# Nanobody mutations against an ArsC family reductase

The target was an ArsC family reductase from Pseudomonadota.

Target sequence: MSDPAVLFGIRSCDTVRKARRWLDQRGVAYRYHDLRDDGVEPADLTAWCEALGWEALLNRRSTTWRGLTDTQRAAAGDAEGACALLRTHPTLLRRPLLAVDGRYWAGFDEAAYRSLLGQS

Starting nanobody, numbered sequentially along the chain: QVQLQESGGGLVQAGGSLRLSCKASGITVSRNQMTWYRQAPGKERELVALIYSAGTTITVDSVKGRFTISRDNVQNTVYLEMNNLKPEDTAVYYCNAQDGYYDAYYWGQGTQVTVSS

Predicted complex (target, then binder):
Amino acid sequence: MSDPAVLFGIRSCDTVRKARRWLDQRGVAYRYHDLRDDGVEPADLTAWCEALGWEALLNRRSTTWRGLTDTQRAAAGDAEGACALLRTHPTLLRRPLLAVDGRYWAGFDEAAYRSLLGQS
Amino acid sequence: QVQLQESGGGLVQAGGSLRLSCKASGITVSRNQMTWYRQAPGKERELVALIYSAGTTITVDSVKGRFTISRDNVQNTVYLEMNNLKPEDTAVYYCNAQDGYYDAYYWGQGTQVTVSS
Repeated sequence: MSDPAVLFGIRSCDTVRKARRWLDQRGVAYRYHDLRDDGVEPADLTAWCEALGWEALLNRRSTTWRGLTDTQRAAAGDAEGACALLRTHPTLLRRPLLAVDGRYWAGFDEAAYRSLLGQS
Repeated sequence: QVQLQESGGGLVQAGGSLRLSCKASGITVSRNQMTWYRQAPGKERELVALIYSAGTTITVDSVKGRFTISRDNVQNTVYLEMNNLKPEDTAVYYCNAQDGYYDAYYWGQGTQVTVSS
């Protein structure tokens, strides 16, 4: 029996709310994890960076990105620096992020969610 | 401007193989997430396989072991190698690019794959 899916996000994000409604309407068993309220486990972030790549994870449109120093932004130019920055600034993570048995999707896409969750 | 052109579809007998190509222009396949979707008549579009910019690939369970996504960064082309094809694989196959920098989605026109029993 596989573990339930996890949806990572920020409660106030419109795309996260849309993804949660989609999942709820279909009765999908999932756990919601709020990146702001609950933080990010270092092991999860390491797994995401190794699987997806740091470029897929980094949200340069966030207010958190605008508040970084030039040195911090420069450090986000490679995998090691970007992932280190994400550990200390989880609101830089692109959201929502769906995790299903070690498979990941950054963003919300109904076709992708159906396929990864085994829904039809 | 961004364009994705799929090719390689056709009619094939069950058990056969096809290789789909998605030639991209205006976007770099090695810097963006590239995805194959398919849509059978009367069905919703479904994800088939993806390749992340980092090179990690995902293939959905229904085609795992039979389909392989890959890319050629020099030719700026994404491929879907389809083996042991089944009638239920019959669909229009679409290439999709997700440009994370501009937060934009791009679609090709699709290529038809028909698998006869």

All structures and binding outcomes below came from computed models, not measurements.

## Round 1: Y52F, S53T, Y102L

In CDR2, binder Y52 lay against target L52 and hydrogen-bonded to the backbone of target Y104, while S53 grazed target E55. In CDR3, Y102 made a backbone hydrogen bond to target R61. Against the starting design, the first baseline, the variant lost heavily on predicted affinity. It had no reliable bound model. Losing the Y52 hydroxyl may have mattered, but the mutations could not be separated.

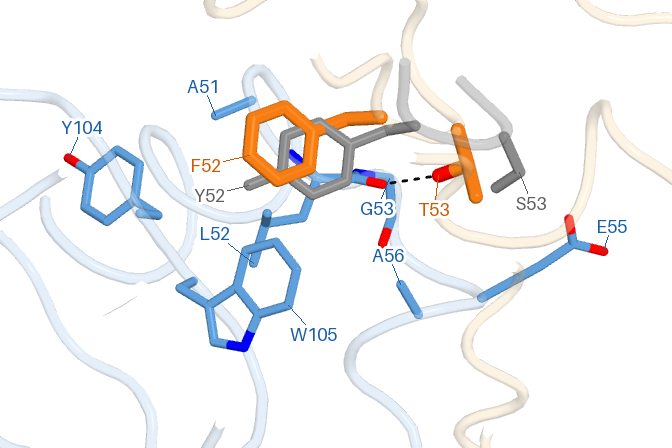
Y52F and S53T near target L52, E55 and Y104, with old side chains gray, new ones orange and target residues blue. In every panel, a dashed line is a polar contact in that particular model; the text counts only contacts that most of the models share.

## Round 2: Y52E, Y101R, D103N

Alongside Y52, CDR3 residues Y101 and D103 changed; both brushed target R61, and D103 also brushed target R94. Predicted binding after these mutations was much weaker. The pose was uncertain. Glutamate probably suited the leucine contact poorly, and the CDR3 changes added net positive charge near target arginines.

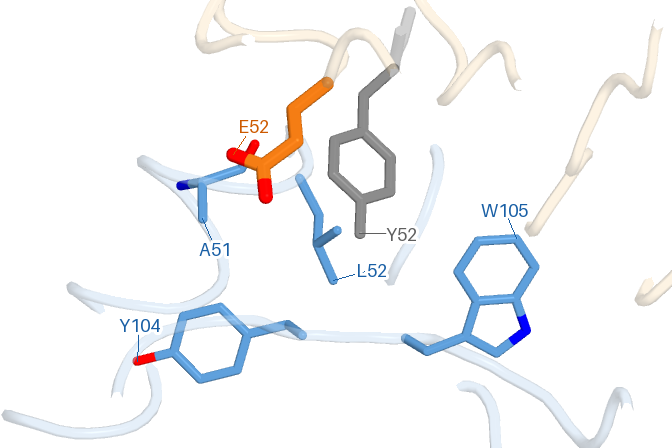
Y52E beside target L52 and Y104.

## Round 3: Y52I

This mutation alone replaced the tyrosine that contacted target L52 and Y104. With Y52I in place, the binder was predicted to underperform the baseline by a wide margin. No dependable complex emerged. Isoleucine is hydrophobic but lacks both ring and hydroxyl, suggesting that hydrophobicity alone was insufficient here.

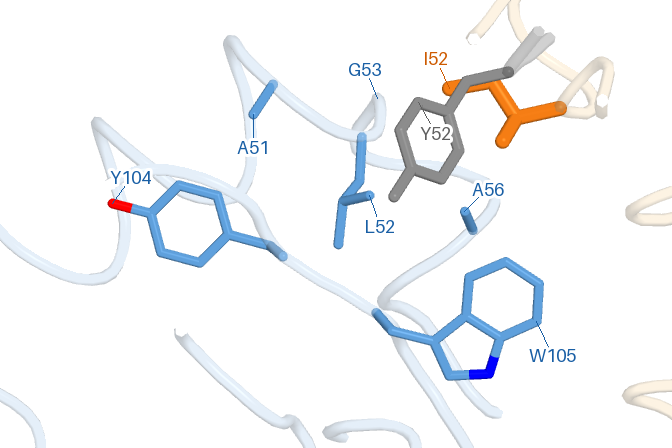
Y52I near target L52, Y104 and W105.

## Round 4: Y52R, S53G, Y105T

Y52 was replaced together with two peripheral binder residues: S53, near target E55, and CDR3 Y105, near target F108. Against the baseline, the variant lost badly on computed affinity. Its placement was unresolved. Arginine can donate hydrogen bonds but may have substituted poorly for a rigid ring, while glycine could have loosened CDR2.

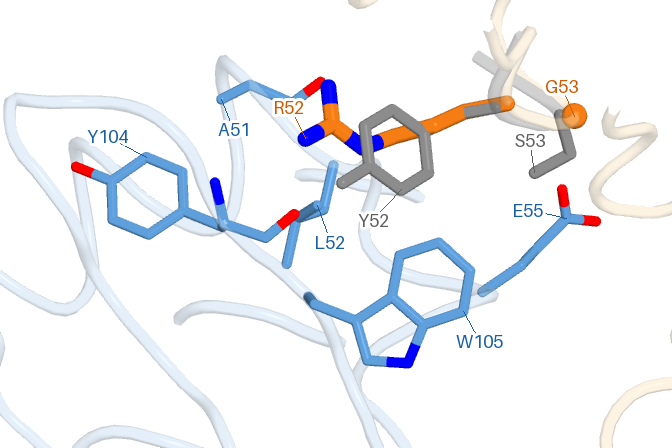
Y52R and S53G, overlaid on the baseline pose, near target L52, E55 and Y104.

## Round 5: L50K, Y52H, Q98S

Besides Y52, this round altered CDR2 L50, which rested on target W105, and CDR3 Q98, which skimmed target W105 and A106. Modelled binding afterwards was far weaker. No convincing pose was found. A charged lysine against tryptophan and the shorter reach of histidine were both plausible costs.

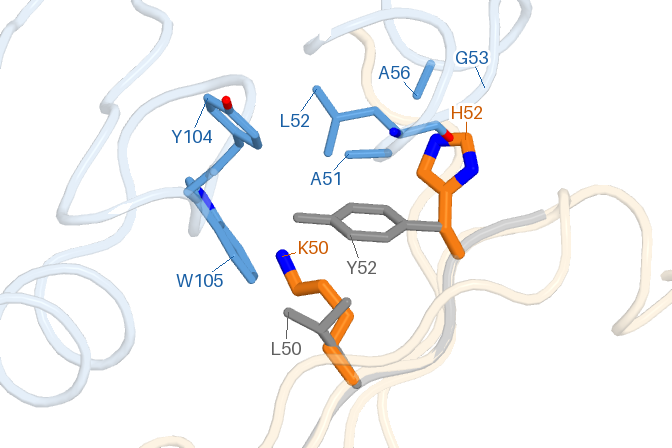
Y52H and L50K, overlaid on the baseline pose, near target L52, Y104 and W105.

## Round 6: Y52T, Q98Y, D103N

These mutations changed the Y52 contact with target L52 and Y104, plus the light contacts of Q98 with the target's W105 strand and D103 with its loop arginines. The binder was predicted to fall well below the baseline. The complex was poorly defined. Threonine retains a hydroxyl but was probably too short to position it as tyrosine did, although its effect was not isolated.

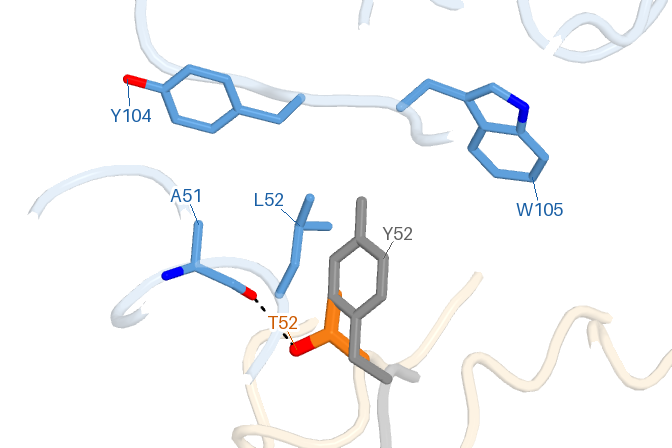
Y52T beside target L52 and Y104.

## Round 7: Y101S

Binder Y101 in CDR3 had only marginal contact with target R61. Against the baseline, the Y101S variant lost on predicted affinity. It could not be placed reliably, and so slight an original contact did not explain the loss. The ring may have supported the shape of CDR3.

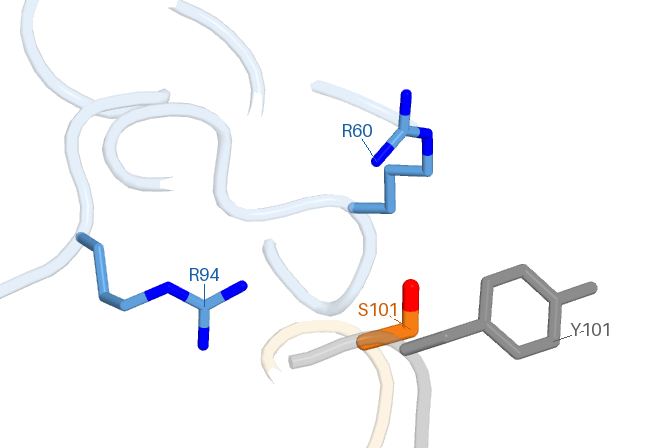
Y101S, overlaid on the baseline pose, near target R60 and R94.

## Round 8: G100E, Y102W, Y105N

In CDR3, G100 grazed target R94, Y102 bonded through its backbone to target R61, and Y105 brushed target F108. Computed binding after these mutations was much weaker. No trustworthy pose resulted. Although glutamate might have complemented the arginine, changing several side-chain sizes together may have distorted the loop.

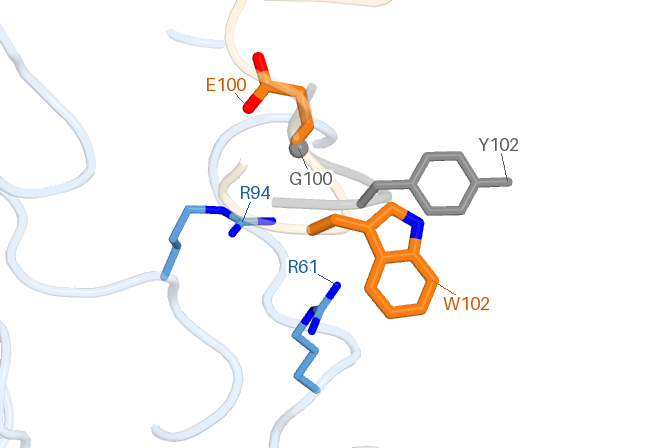
Y102W and G100E, overlaid on the baseline pose, near target R61 and R94.

## Round 9: T56I, Y101E, D103N

CDR2 T56 sat against target A51 and hydrogen-bonded to its backbone, while Y101 and D103 lightly touched target R61. With these mutations in place, the binder was expected to underperform the baseline greatly. Its binding mode was uncertain. Isoleucine lacks the threonine hydroxyl, and removing the Y101 ring may again have contributed.

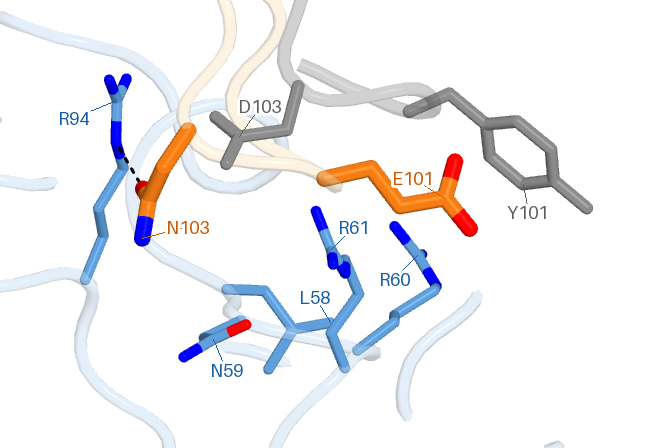
D103N and Y101E near target R60, R61 and R94.

## Round 10: Q33I

Binder Q33 in CDR1 leaned on target W105. Against the baseline, the Q33I variant lost on modelled affinity. No reliable arrangement was obtained. A hydrophobic residue might seem suited to tryptophan, but branched isoleucine may have fitted less well than longer, flexible glutamine.

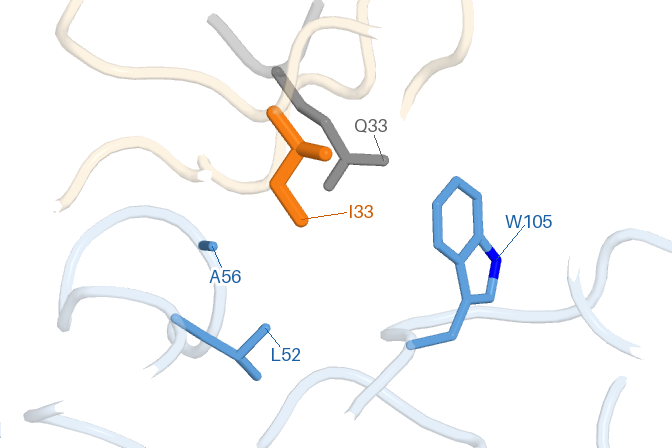
Q33I near target L52, A56 and W105.

## Round 11: Y52F, T56V, Y101F

Each mutation removed a hydroxyl while roughly preserving shape. Y52 and T56 had bonded to the backbones of target Y104 and A51, respectively, and Y101 had grazed target R61. Predicted binding afterwards was far weaker. The pose was again unresolved. This suggested that shape could not replace the CDR2 hydrogen bonds, without singling out either.

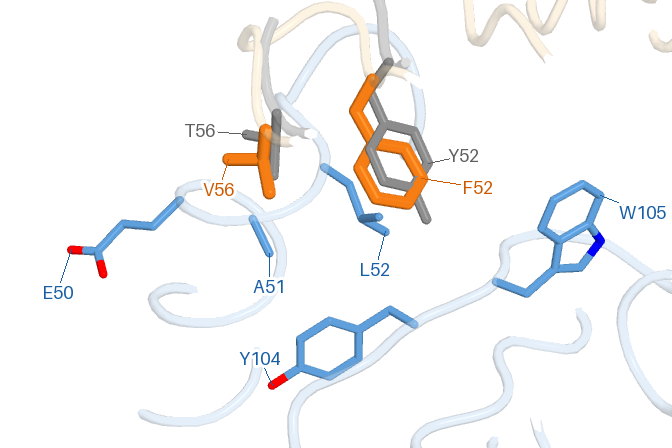
Y52F and T56V near target A51, L52 and Y104.

## Round 12: Y52W

A larger aromatic residue replaced the tyrosine contacting target L52 and Y104. With Y52W in place, the binder was predicted to underperform the baseline, though less severely than with Y52I. It also lacked a dependable pose. Tryptophan may have preserved some packing without reproducing the hydroxyl's geometry. The starting design remained the baseline.

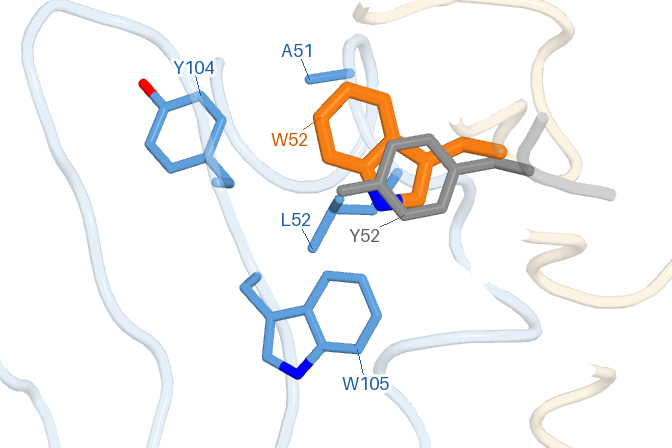
Y52W near target L52, Y104 and W105.

## Round 13: S53A, Q98R, G100A

All three binder residues had made light contacts: S53 with target E55, Q98 with target W105 and A106, and G100 with target R94. Against the baseline, the variant won by a large margin on predicted affinity, and all three mutations were carried forward.

R98 hydrogen-bonded to the backbone of target A106, despite lying near the like charge of target R94. A100 packed against target E55 and made a backbone hydrogen bond to target R94, while A53 only grazed target L52. Binder D103 settled against target R94, and framework Y37 lost its hydrogen bond and packing with target D109. Arginine's reach and alanine's lower flexibility may have seated CDR3 better, but no mutation could be credited individually.

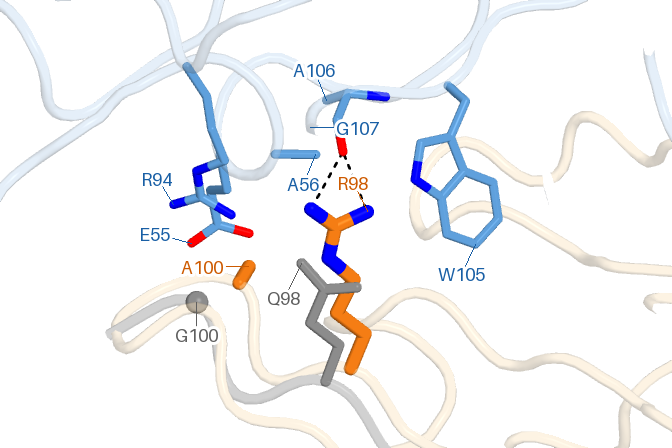
Q98R and G100A near target E55, R94 and A106.

## Round 14: L50P, I58A, D99G

In CDR2, L50 rested on target W105 and I58 on target R103; CDR3 D99 skimmed target R94. Modelled binding after these mutations was much weaker than the new baseline's.

P50 still contacted W105 and G99 still skimmed R94, but A58 had no stable target contact. Binder Q33 lost its packing on target W105, and framework L47 lost its backbone hydrogen bond to target S115. Binder Y37 and Y105 gained hydrogen bonds to target D109, which apparently did not compensate. Smaller side chains and possible strain from proline probably weakened packing along the target strand.

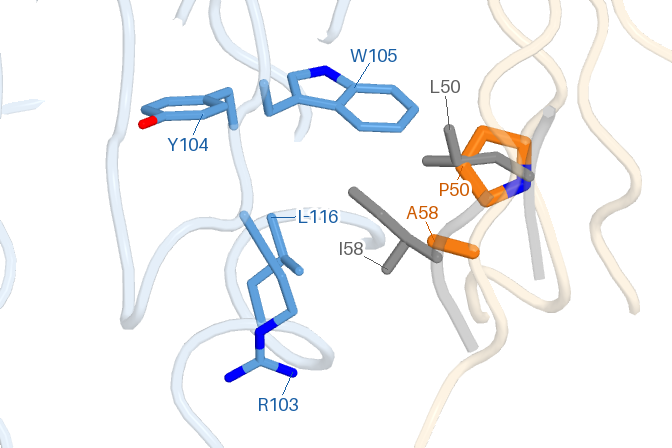
I58A and L50P near target R103 and W105.

## Round 15: A54L, I58M, R98L

CDR2 A54 lightly touched target E50 through G53, I58 lay on target R103, and R98 bonded to the backbone of target A106. With these mutations in place, the binder was predicted to underperform the baseline substantially. No reliable pose was found. L98 could not form arginine's side-chain hydrogen bond, and L54 may have crowded the end of the target helix.

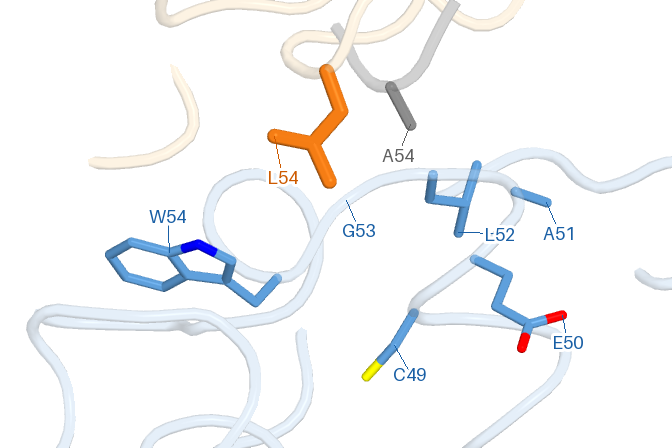
A54L near target E50, A51, L52 and G53.

## Round 16: A54P

Binder A54 had only brushed target E50 through G53, where a helix gives way to a loop. Against the baseline, the A54P variant won on computed affinity and became the new baseline. P54 packed against target L52 and G53, although framework D61 lost its salt bridge to target R103. The compact ring probably filled the space and stiffened the CDR2 turn.

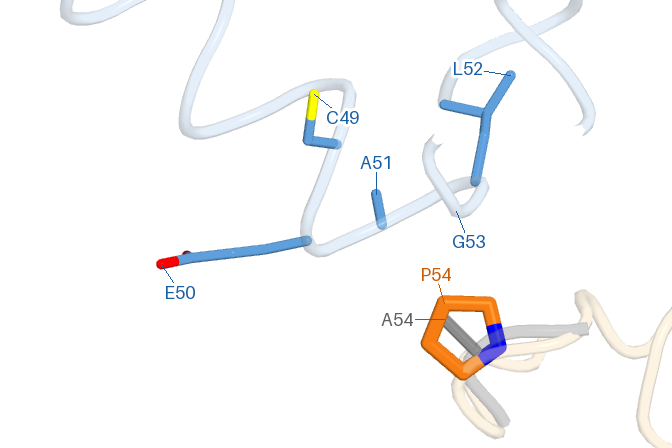
A54P beside target A51, L52 and G53.

## Round 17: A100F

Binder A100 lay against target E55 and bonded through its backbone to target R94. Predicted binding after A100F was about the same, and alanine was retained.

F100 kept that bond and packed on target E55, A56 and R94. Binder D103 traded its packing on target R94 for packing and a salt bridge with target R61. Binder D61 regained its salt bridge to target R103, and R98 no longer lay close to target R94. The contacts did not explain the tie; the cost of accommodating the ring may have offset the gains.

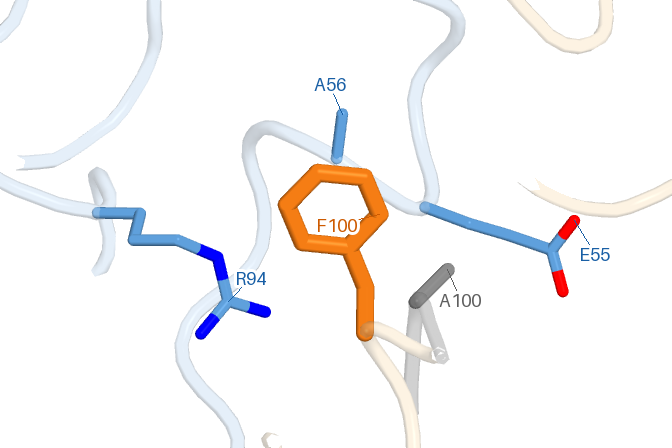
A100F near target E55, A56 and R94.

## Final design and target preferences

The best design carried S53A, A54P, Q98R and G100A. It had a confidently modelled interface and was predicted to bind far better than the start.

Final sequence: QVQLQESGGGLVQAGGSLRLSCKASGITVSRNQMTWYRQAPGKERELVALIYAPGTTITVDSVKGRFTISRDNVQNTVYLEMNNLKPEDTAVYYCNARDAYYDAYYWGQGTQVTVSS

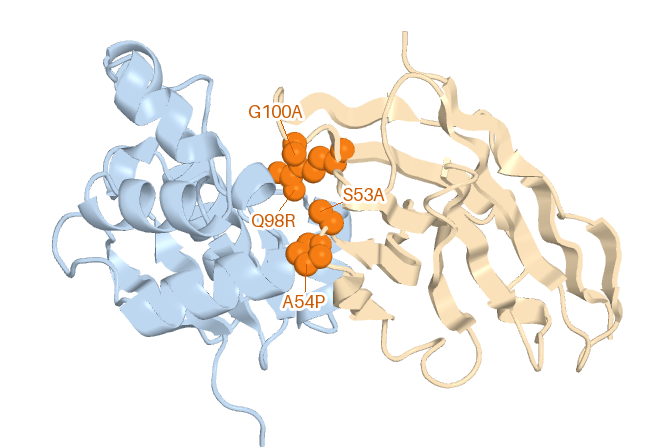
The final complex, with the target pale blue, the binder pale orange and side chains differing from the start as orange spheres.

The predictions favored tyrosine at binder position 52, apparently for a ring against target A51 and L52 and a hydroxyl reaching the target's Y104 backbone. Compact proline suited position 54. Other CDR2 preferences rested on combined mutations: a hydroxyl at 56 for the target's A51 backbone, and substantial aliphatic side chains at 50 and 58 for target W105 and R103. Beside W105, binder position 33 favored glutamine over isoleucine.

In CDR3, the models favored R98 bonded to target A106 together with A100 near target E55 and R94, with no net gain from phenylalanine at 100. Binder Y101 ended against target R60, and D103 formed a salt bridge with target R94. The unmutated R31 paired with target E55, while framework Y37, E44, R45 and L47 engaged the target helix spanning A111 to S115.

Overall, the predictions favored refining lightly touching positions while preserving hydrogen bonds to the target backbone. They disfavored replacing binder Y52, shrinking Y101 to serine, and stripping side-chain bulk from the contacts with the target's R103–W105 strand.